A Nanobody on a Bola-like Protein: Worked Problems in Interface Chemistry

The target surface that this binder covers is built mostly from helix residues, with a stretch of strand and one loop histidine beside them. It offers greasy side chains, several positive charges and some exposed backbone. The target is a Bola-like protein from Pezizomycotina, and the binder is a nanobody, a single antibody domain with three variable loops (CDR1 to CDR3) on a framework. Every structure and every outcome described here is computed by a model; none has been measured in a laboratory.

Residues are numbered sequentially along each chain shown.

Target sequence: MSASSGVTPESLKALLEEKVGAVHVEIADLSGGCGQMFEAVIVSQQFEKKTTLARHRLVNAALKEQIAAIHAWTPKCHTPEEWEKKKAQA

Starting nanobody: QVQLVEYGGGSVQAGGYLRLSCVASGSDGIFWEMGWYRQAPGKERELVASIFKSGGANYADSVKGRFTISRDNAKNTVYLQMNSLKPEDTAVYYCAALESIFDEDDYWGQGTQVTVSS

Backbone model:
């Protein structure tokens, strides 16, 4: 890894729990541990009755400093109900 | 003023393909996120695919493997290649976008009809 962002899955998870009320968070560092590219599953009741874009805005507001420091951020935002349904279909 | 305009909708037989495009105007910068949503009669609007400035993409499970989202950042244009179309893909397809991570509002196009006949 040539450069690290200083952003970690643990720090992102803590912020999502604190600021977005996430009850389940899965984060993958797709940059081989360099902390530059993350994909995230985020489950929160705060996403209820919101469009995908509105959910992304909520996450952006909570993580704006971290997102600005990395190359790529790809969130997948579900309500707890949506997440249970998605798991039942797997 | 930011405007999103969709192109490429139409009617096609099942098993066919269409390519949608959406051109964003009224901004000097590259959009943070652009994407496609669809709404069939009597149903809620749902995500089809979205793509971030960096190229990361999300797809609805129902379209994975059949649809591909891409973007041309120089033109602020997002594309949706729709292959192996099914009658259940029939819907009005909307382009939507966030200009920056600081946006408190999102932008939507007027929509384009896609009809897939069996």
């Amino acid at each position: 890894m040539s450069a690290s962002s200083g952003v970690t899955p643990e720090s992102l998870k803590a912020l999502l729990e604190e600021k977005v009320g996430a009850v389940h968070v899965e984060i993958a560092d797709l940059s081989g541990g360099c902390g530059q590219m993350f994909e995230a599953v985020i489950v929160s009741q705060q996403f209820e009755k919101k469009t995908t874009l509105a959910r992304h805005r909520l996450v952006n507001a909570a993580l704006k400093e971290q997102i600005a420091a990395i190359h790529a951020w790809t969130p997948k935002c579900h309500t707890p109900e949506e997440w249970e349904k998605k798991k039942a279909q797997a | 003023q930011v405007q999103l305009v969709e192109y490429g909708g139409g009617s096609v037989q099942a098993g066919g393909y269409l390519r949608l495009s959406c051109v964003a105007s009224g901004s000097d910068g590259i959009f943070w996120e652009m994407g496609w949503y669809r709404q069939a009669p009597g149903k809620e609007r749902e995500l089809v695919a979205s793509i971030f400035k960096s190229g990361g993409a999300n797809y609805a499970d129902s379209v994975k493997g059949r649809f591909t989202i891409s973007r041309d950042n120089a033109k602020n244009t997002v594309y949706l290649q729709m292959n192996s179309l099914k009658p259940e893909d029939t819907a009005v397809y909307y382009c939507a976008a966030l200009e920056s991570i600081f946006d408190e509002d999102d932008y939507w196009g007027q929509g384009t009809q896609v009809t897939v006949s069996s």

In the starting model, CDR1 places W32 against the target's I67 and W73, while E33 reaches L53 and H56. CDR2 sets F52 on H56, T74 and P75. In CDR3, L98 and I101 supply greasy contact and D106 forms a salt bridge with R57. Framework residue D61 pairs with K86. This design is the first incumbent. Each mutant below is compared with the incumbent of its moment and replaces it only if predicted to be better.

Problem: In CDR2, the binder's F52 lies against the target's H56, T74 and P75. The change is F52I, which keeps a greasy side chain but removes the ring. What happens?

Solution: The mutant underperforms in silico by a large margin, and the incumbent stays. The model no longer places I52 reliably, so no new contacts can be read. Isoleucine is smaller and not aromatic, so it probably covers this mixed patch less well.

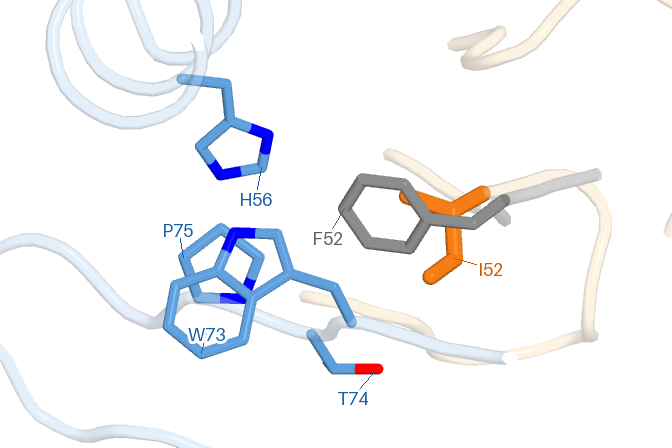
Close-up of F52I, with the old side chain in gray, the new one in orange and target residues H56, W73, T74 and P75 in blue. Here and below, any dashes link polar atoms that lie close in one sampled model; the text counts only contacts that most of the models share.

Problem: F102, in CDR3, rests on the target's K64. The change F102Y keeps the ring and adds a hydroxyl. Does it matter?

Solution: Predicted binding is improved, and the mutant becomes the incumbent. Y102 still rests on K64, so the listed contact is the same as before. A polar hydroxyl may simply suit a place beside a charged lysine better than a bare ring does.

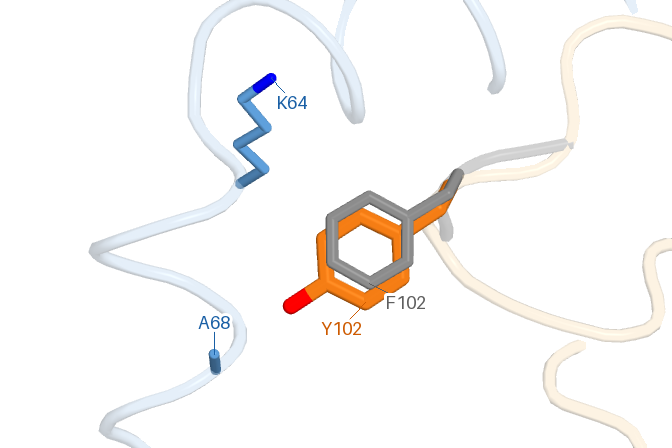
Close-up of F102Y with target residues K64 and A68.

Problem: S54, in CDR2, sits against the target's A72. The change is S54P, which swaps a small polar residue for a rigid one. How does the loop take it?

Solution: This change is expected to hurt, and badly; the incumbent is kept. P54 has no dependable placement against the target. Proline restricts the backbone, which may keep the loop from the shape it needs.

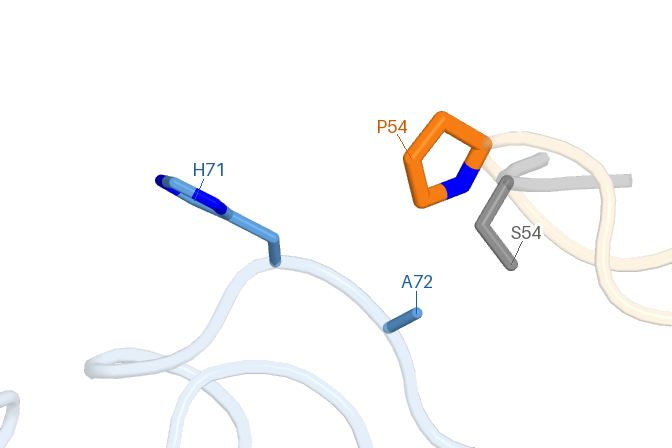
Close-up of S54P with target residues H71 and A72.

Problem: In CDR1, W32 covers the target's I67 and W73. The change W32N puts a short polar side chain there. What is the effect?

Solution: The modelled interaction gets much weaker, so the incumbent remains. The prediction gives N32 no trustworthy position. Asparagine has neither the size nor the aromatic ring to replace tryptophan against greasy neighbors, a likely reason for the drop.

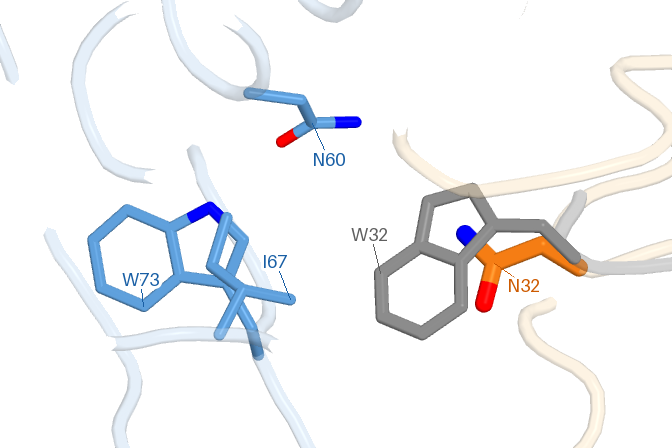
Close-up of W32N with target residues N60, I67 and W73.

Problem: Three changes now come together, W32Y + S54G + A57T. Before them, W32 covers the target's I67 and W73, S54 sits against A72, and A57, also in CDR2, makes only light contact with T74. What does the set do?

Solution: The triple mutant outperforms the incumbent in silico and takes its place. Y32 lightly touches N60, I67 and W73; G54 grazes H71 and A72; T57 grazes T74 and K76. Y37 in the framework loses a hydrogen bond to the backbone of L53. These contacts look lighter rather than richer, so they do not explain the gain, and no single change can be credited with it.

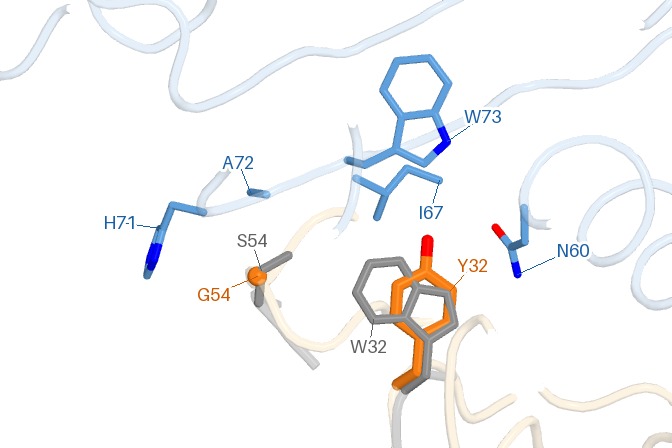
Close-up of W32Y and S54G with target residues N60, I67, H71, A72 and W73.

Problem: E104, in CDR3, makes a hydrogen bond to the target's R57 through its own backbone. The change E104K reverses the side chain's charge. Does the interface notice?

Solution: Predicted binding is essentially unchanged, and the incumbent stays. K104 keeps the same backbone hydrogen bond to R57. Since the backbone makes the contact, the side chain's identity probably matters little here.

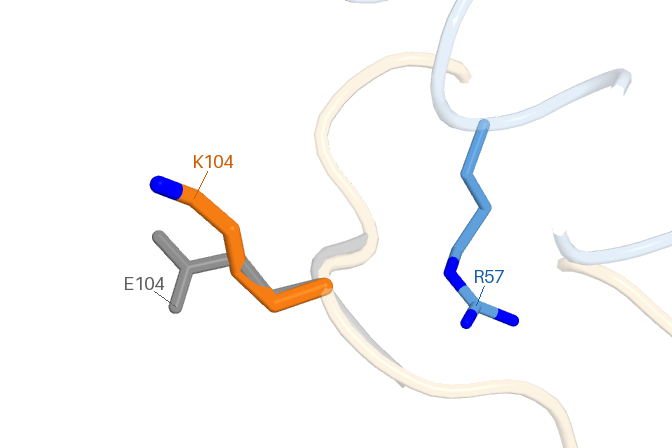
Close-up of E104K with target residue R57.

Problem: I101, in CDR3, lies among the target's N60, K64, I67 and A68. The change is I101P, another nonpolar residue but a rigid one. Can it stand in?

Solution: The mutant is expected to reduce affinity sharply, and the incumbent holds. P101 still touches N60 and I67 and gains a backbone hydrogen bond to N60, but contact with K64 and A68 is gone. Elsewhere Y32 gains a hydrogen bond to the backbone of W73, while W108 leaves L53. The likely cost is lost greasy coverage, which the new hydrogen bonds do not repay.

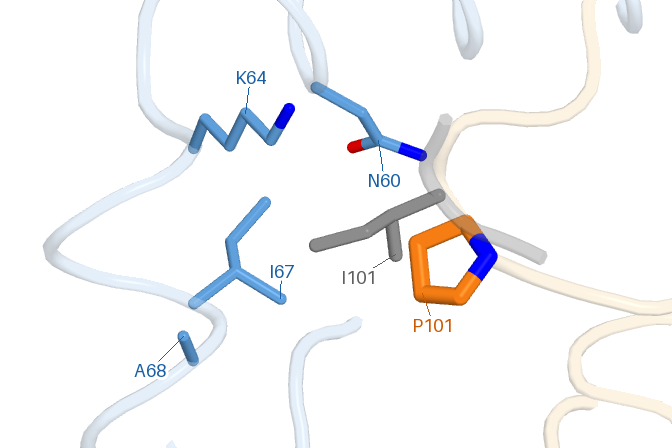
Close-up of I101P with target residues N60, K64, I67 and A68.

Problem: L98, in CDR3, presses on the target's L53 and on R57. The change L98A trims it to a methyl group. How much does that side chain matter?

Solution: The mutant falls far behind the incumbent, which is retained; binding is predicted to be much weaker. A98 only brushes L53. Y37 regains its hydrogen bond to the backbone of L53, but I101 loses K64 and A68, and E104 loses its backbone hydrogen bond to R57. Alanine is probably too small to fill the space leucine occupied.

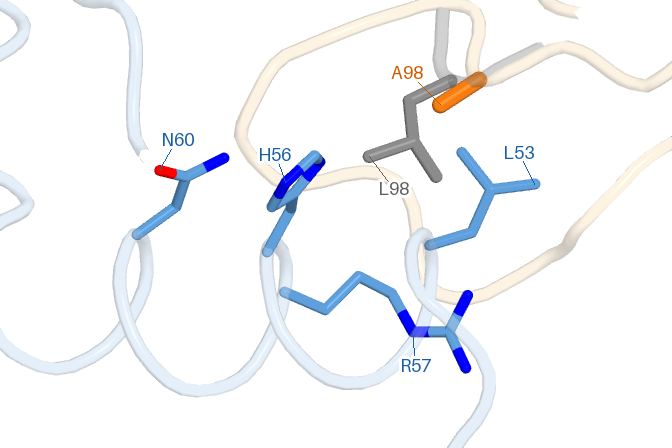
Close-up of L98A with target residues L53, H56, R57 and N60.

Problem: A97, next to L98, makes slight contact with the target's L53. The change is A97S, which adds one hydroxyl. Is there an effect?

Solution: No clear one: predicted affinity stays about level, and the incumbent is not replaced. S97 keeps the same slight contact with L53. The two side chains are close in size, and neither seems to do much here.

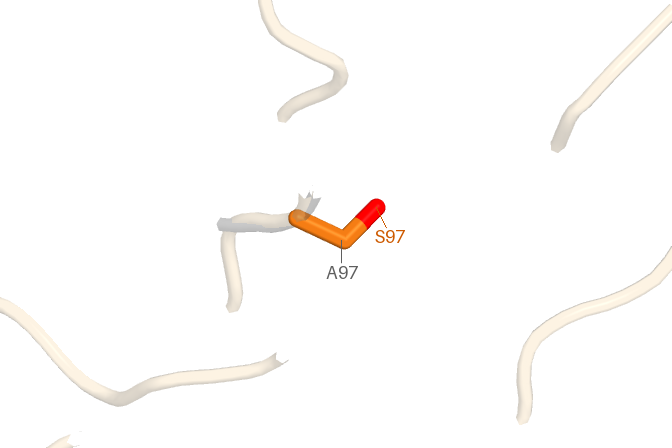
Close-up of A97S, with no target residue close enough to be drawn.

Problem: The next mutant combines N58M + I101G + D105G. In the incumbent, N58 in CDR2 hydrogen-bonds to the backbone of the target's P75 and to K76; I101 lies among N60, K64, I67 and A68; D105 in CDR3 lightly touches R57. What follows?

Solution: The combination is expected to hurt severely, and the incumbent stands. None of the three new residues has a placement worth trusting. Methionine cannot offer asparagine's polar contacts, and glycine has no side chain to replace isoleucine's; either loss could contribute, but the trial cannot separate them.

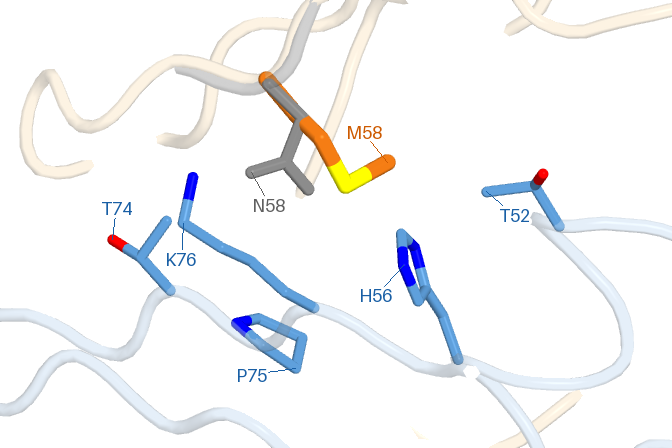
Close-up of N58M, laid onto the earlier design's pose, with target residues T52, H56, T74, P75 and K76.

Problem: I101 is changed again, this time alone, as I101A. The isoleucine touches the target's N60, K64, I67 and A68. Is a small nonpolar residue enough?

Solution: The mutant underperforms the incumbent in silico by a wide margin and is not carried forward. A101 keeps only a backbone hydrogen bond to N60. Y32 gains contact and a hydrogen bond with N60, plus one to the backbone of W73. Those polar gains apparently do not make up for the greasy bulk lost at 101.

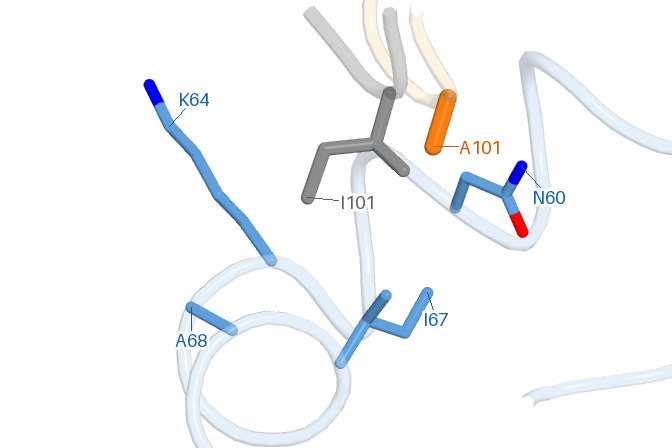
Close-up of I101A with target residues N60, K64, I67 and A68.

Problem: N58 hydrogen-bonds to the backbone of the target's P75 and to K76. The change N58D keeps the size almost the same but brings in a negative charge. What does the model predict?

Solution: It is expected to enhance affinity, and the mutant becomes the incumbent. D58 now lies against K76, without the earlier hydrogen bonds. Y32 gains contact with N60 and a hydrogen bond to the backbone of W73, while I101 and Y102 both lose K64. A negative charge beside a lysine is a plausible source of the gain.

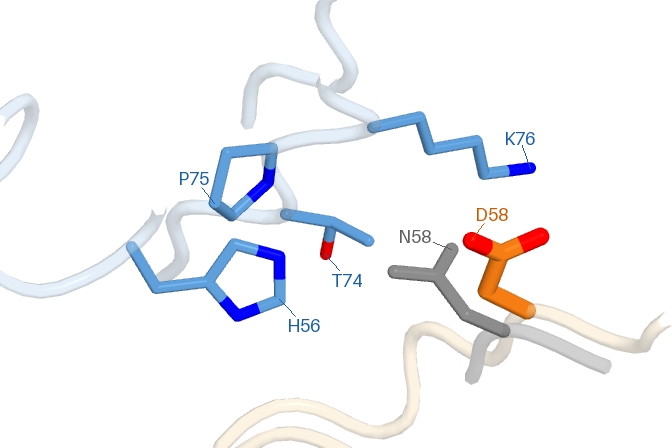
Close-up of N58D with target residues H56, T74, P75 and K76.

Problem: F52 still lies against the target's H56, T74 and P75. The change F52Y keeps the ring and adds a hydroxyl. Does the ring suffice?

Solution: The modelled interaction becomes far weaker, and the incumbent stays. Y52 keeps T74 and P75 and gains a hydrogen bond to the backbone of P75, but loses H56. Y102 regains K64, Y32 loses N60, and T57 loses a backbone hydrogen bond to K76. The added polar group may fit poorly in this contact, though the contacts alone do not account for so large a drop.

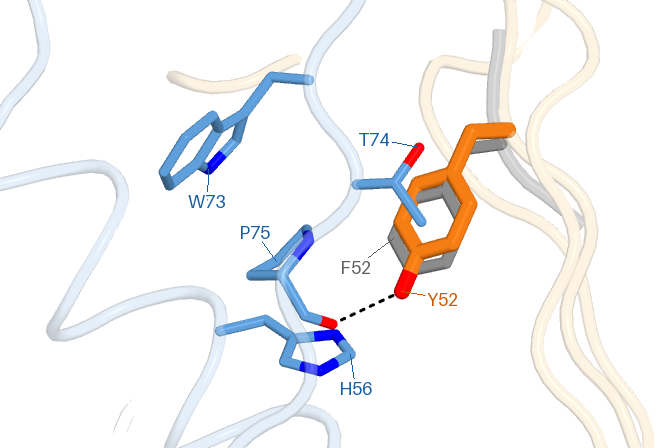
Close-up of F52Y with target residues H56, W73, T74 and P75.

Problem: A96, at the start of CDR3, barely reaches the target's L53. The change is A96T, which is bulkier and more polar. Is more side chain more useful?

Solution: The change is predicted to be strongly unfavorable, leaving the incumbent in place. Yet T96 makes fuller contact with L53, Y37 gains hydrogen bonds to the backbone of T52 and L53, and L47 gains contact with T52. Only E33's contact with L53 is lost. The contacts do not explain this result; the extra bulk may disturb the loop.

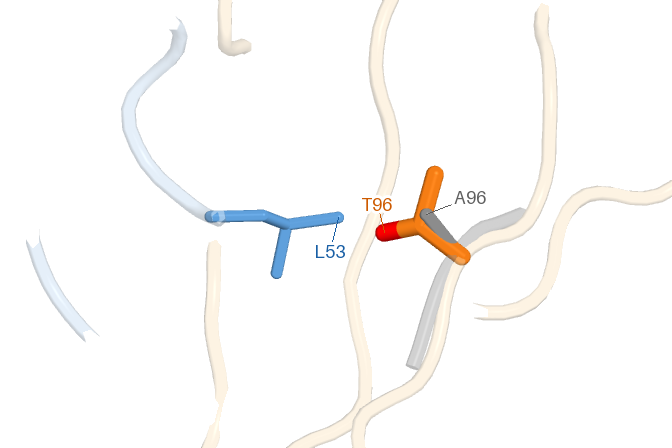
Close-up of A96T with target residue L53.

Problem: D106, in CDR3, touches the target's L53 and forms a salt bridge with R57. The change D106M exchanges the charge for a long greasy side chain. Which counts for more?

Solution: Predicted binding is greatly reduced, and the incumbent remains. The model cannot settle M106 against the target. Methionine has no charge to pair with R57, and losing that salt bridge is the likeliest reason.

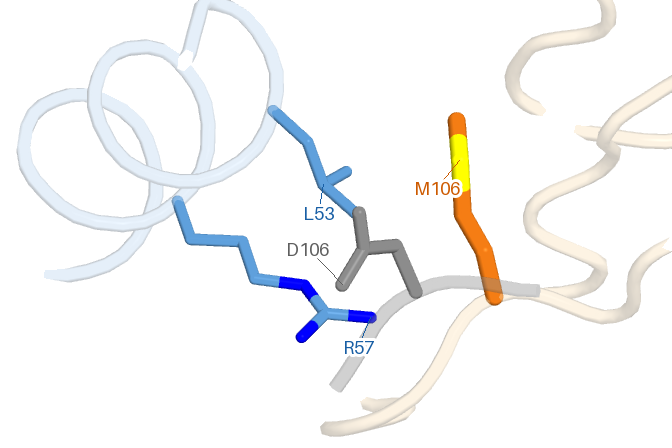
Close-up of D106M with target residues L53 and R57.

Problem: D58 lies against the target's K76. The change D58S removes the charge and shortens the side chain. Can a small polar residue hold the spot?

Solution: The mutant is expected to bind far less well than the incumbent, which is kept. The whole pose shifts, S58 finds no lasting contact with the target, and T57 loses its backbone hydrogen bond to K76. Serine, small and uncharged, probably offers K76 too little.

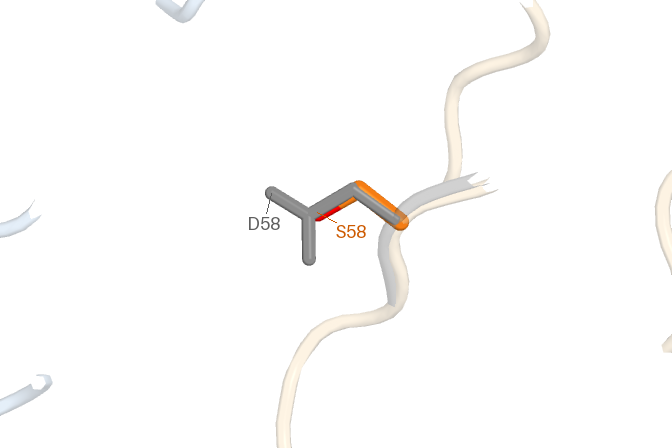
Close-up of D58S, with the old binder laid onto the new pose and no target residue close enough to be drawn.

Problem: Another mutant joins E33F + F52L + A97P. Here E33 touches the target's L53 and H56 and hydrogen-bonds to H56, F52 covers H56, T74 and P75, and A97 grazes L53. What is the joint effect?

Solution: The trio underperforms in silico, again by a large margin, and the incumbent stays. No new residue is placed with confidence. Phenylalanine cannot keep E33's hydrogen bond, and leucine lacks the ring of F52; both are plausible causes, but the blame cannot be divided.

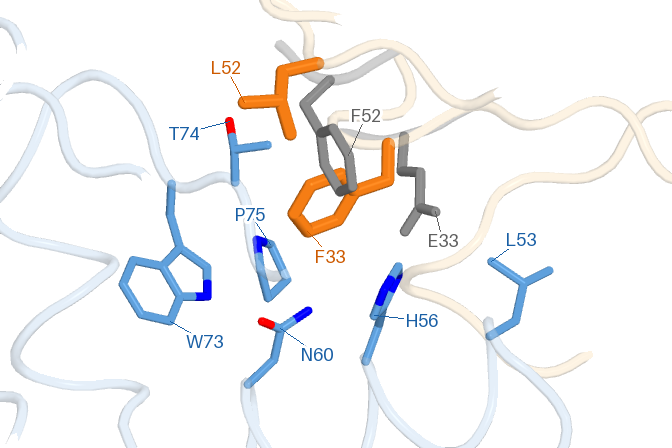
Close-up of F52L and E33F, laid onto the earlier design's pose, with target residues L53, H56, N60, W73, T74 and P75.

Problem: The changes K53L + G54L + L98Y are made together. K53 in CDR2 lightly touches the target's H71 and A72, G54 lightly touches M37 and A72, and L98 presses on L53 and R57. How does the mutant compare?

Solution: Predicted affinity drops steeply, and the incumbent is not displaced. All three new residues lack a reliable position. Added bulk at 54 and 98 may be hard to accommodate, but the trial does not show which change does the harm.

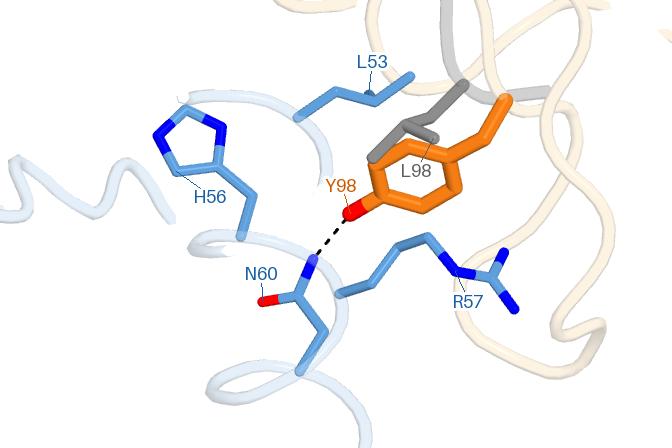
Close-up of L98Y with target residues L53, H56, R57 and N60.

The overall best is therefore the incumbent that N58D produced. It carries W32Y + S54G + A57T + N58D + F102Y, and it is predicted to be far better than the starting nanobody.

Final nanobody: QVQLVEYGGGSVQAGGYLRLSCVASGSDGIFYEMGWYRQAPGKERELVASIFKGGGTDYADSVKGRFTISRDNAKNTVYLQMNSLKPEDTAVYYCAALESIYDEDDYWGQGTQVTVSS

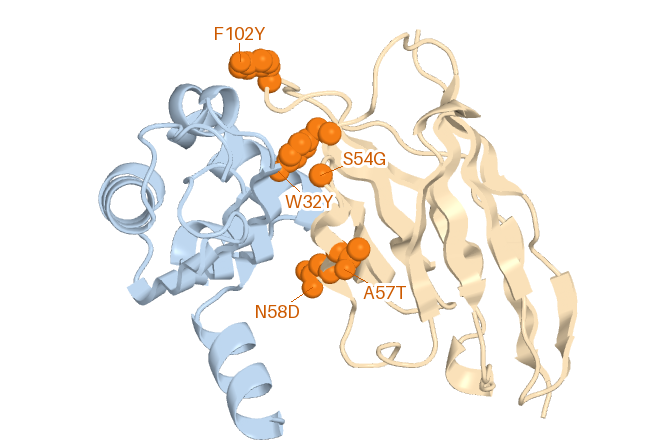
The whole final complex, target in pale blue and binder in pale orange, with side chains that differ from the start as orange spheres.

What does this target want from a binder? The predictions favor a greasy core with well-placed charges around it. At position 52, they favor phenylalanine against H56, T74 and P75: isoleucine and tyrosine each fail alone, and leucine fails in a combination. At 101, isoleucine suits N60, I67 and A68, while proline and alanine are too poor a substitute. At 98, leucine suits L53 and R57; alanine is too small, and tyrosine appears only in a failed combination.

Charge matters at the edges. Position 106 favors aspartate, paired with R57. Position 58 favors aspartate beside K76, ahead of asparagine and far ahead of serine. E33, which bonds to H56, looks worth keeping, though it is changed only in company. D61, paired with K86, is never tested, and neither is the binder's own K64, a positive charge that sits uncomfortably close to K86.

At 32, an aromatic residue is favored over asparagine; tyrosine is accepted, but its own share of the gain is unknown. At 54, proline is best avoided, and glycine is accepted as part of a successful set. Tyrosine at 102 is a modest, sensible choice. Positions 97 and 104 tolerate the single changes A97S and E104K, so they offer some freedom, whereas A96 is best left small. The broader lesson is that new hydrogen bonds, in these predictions, do not rescue a design that gives up its greasy contacts or its key charges.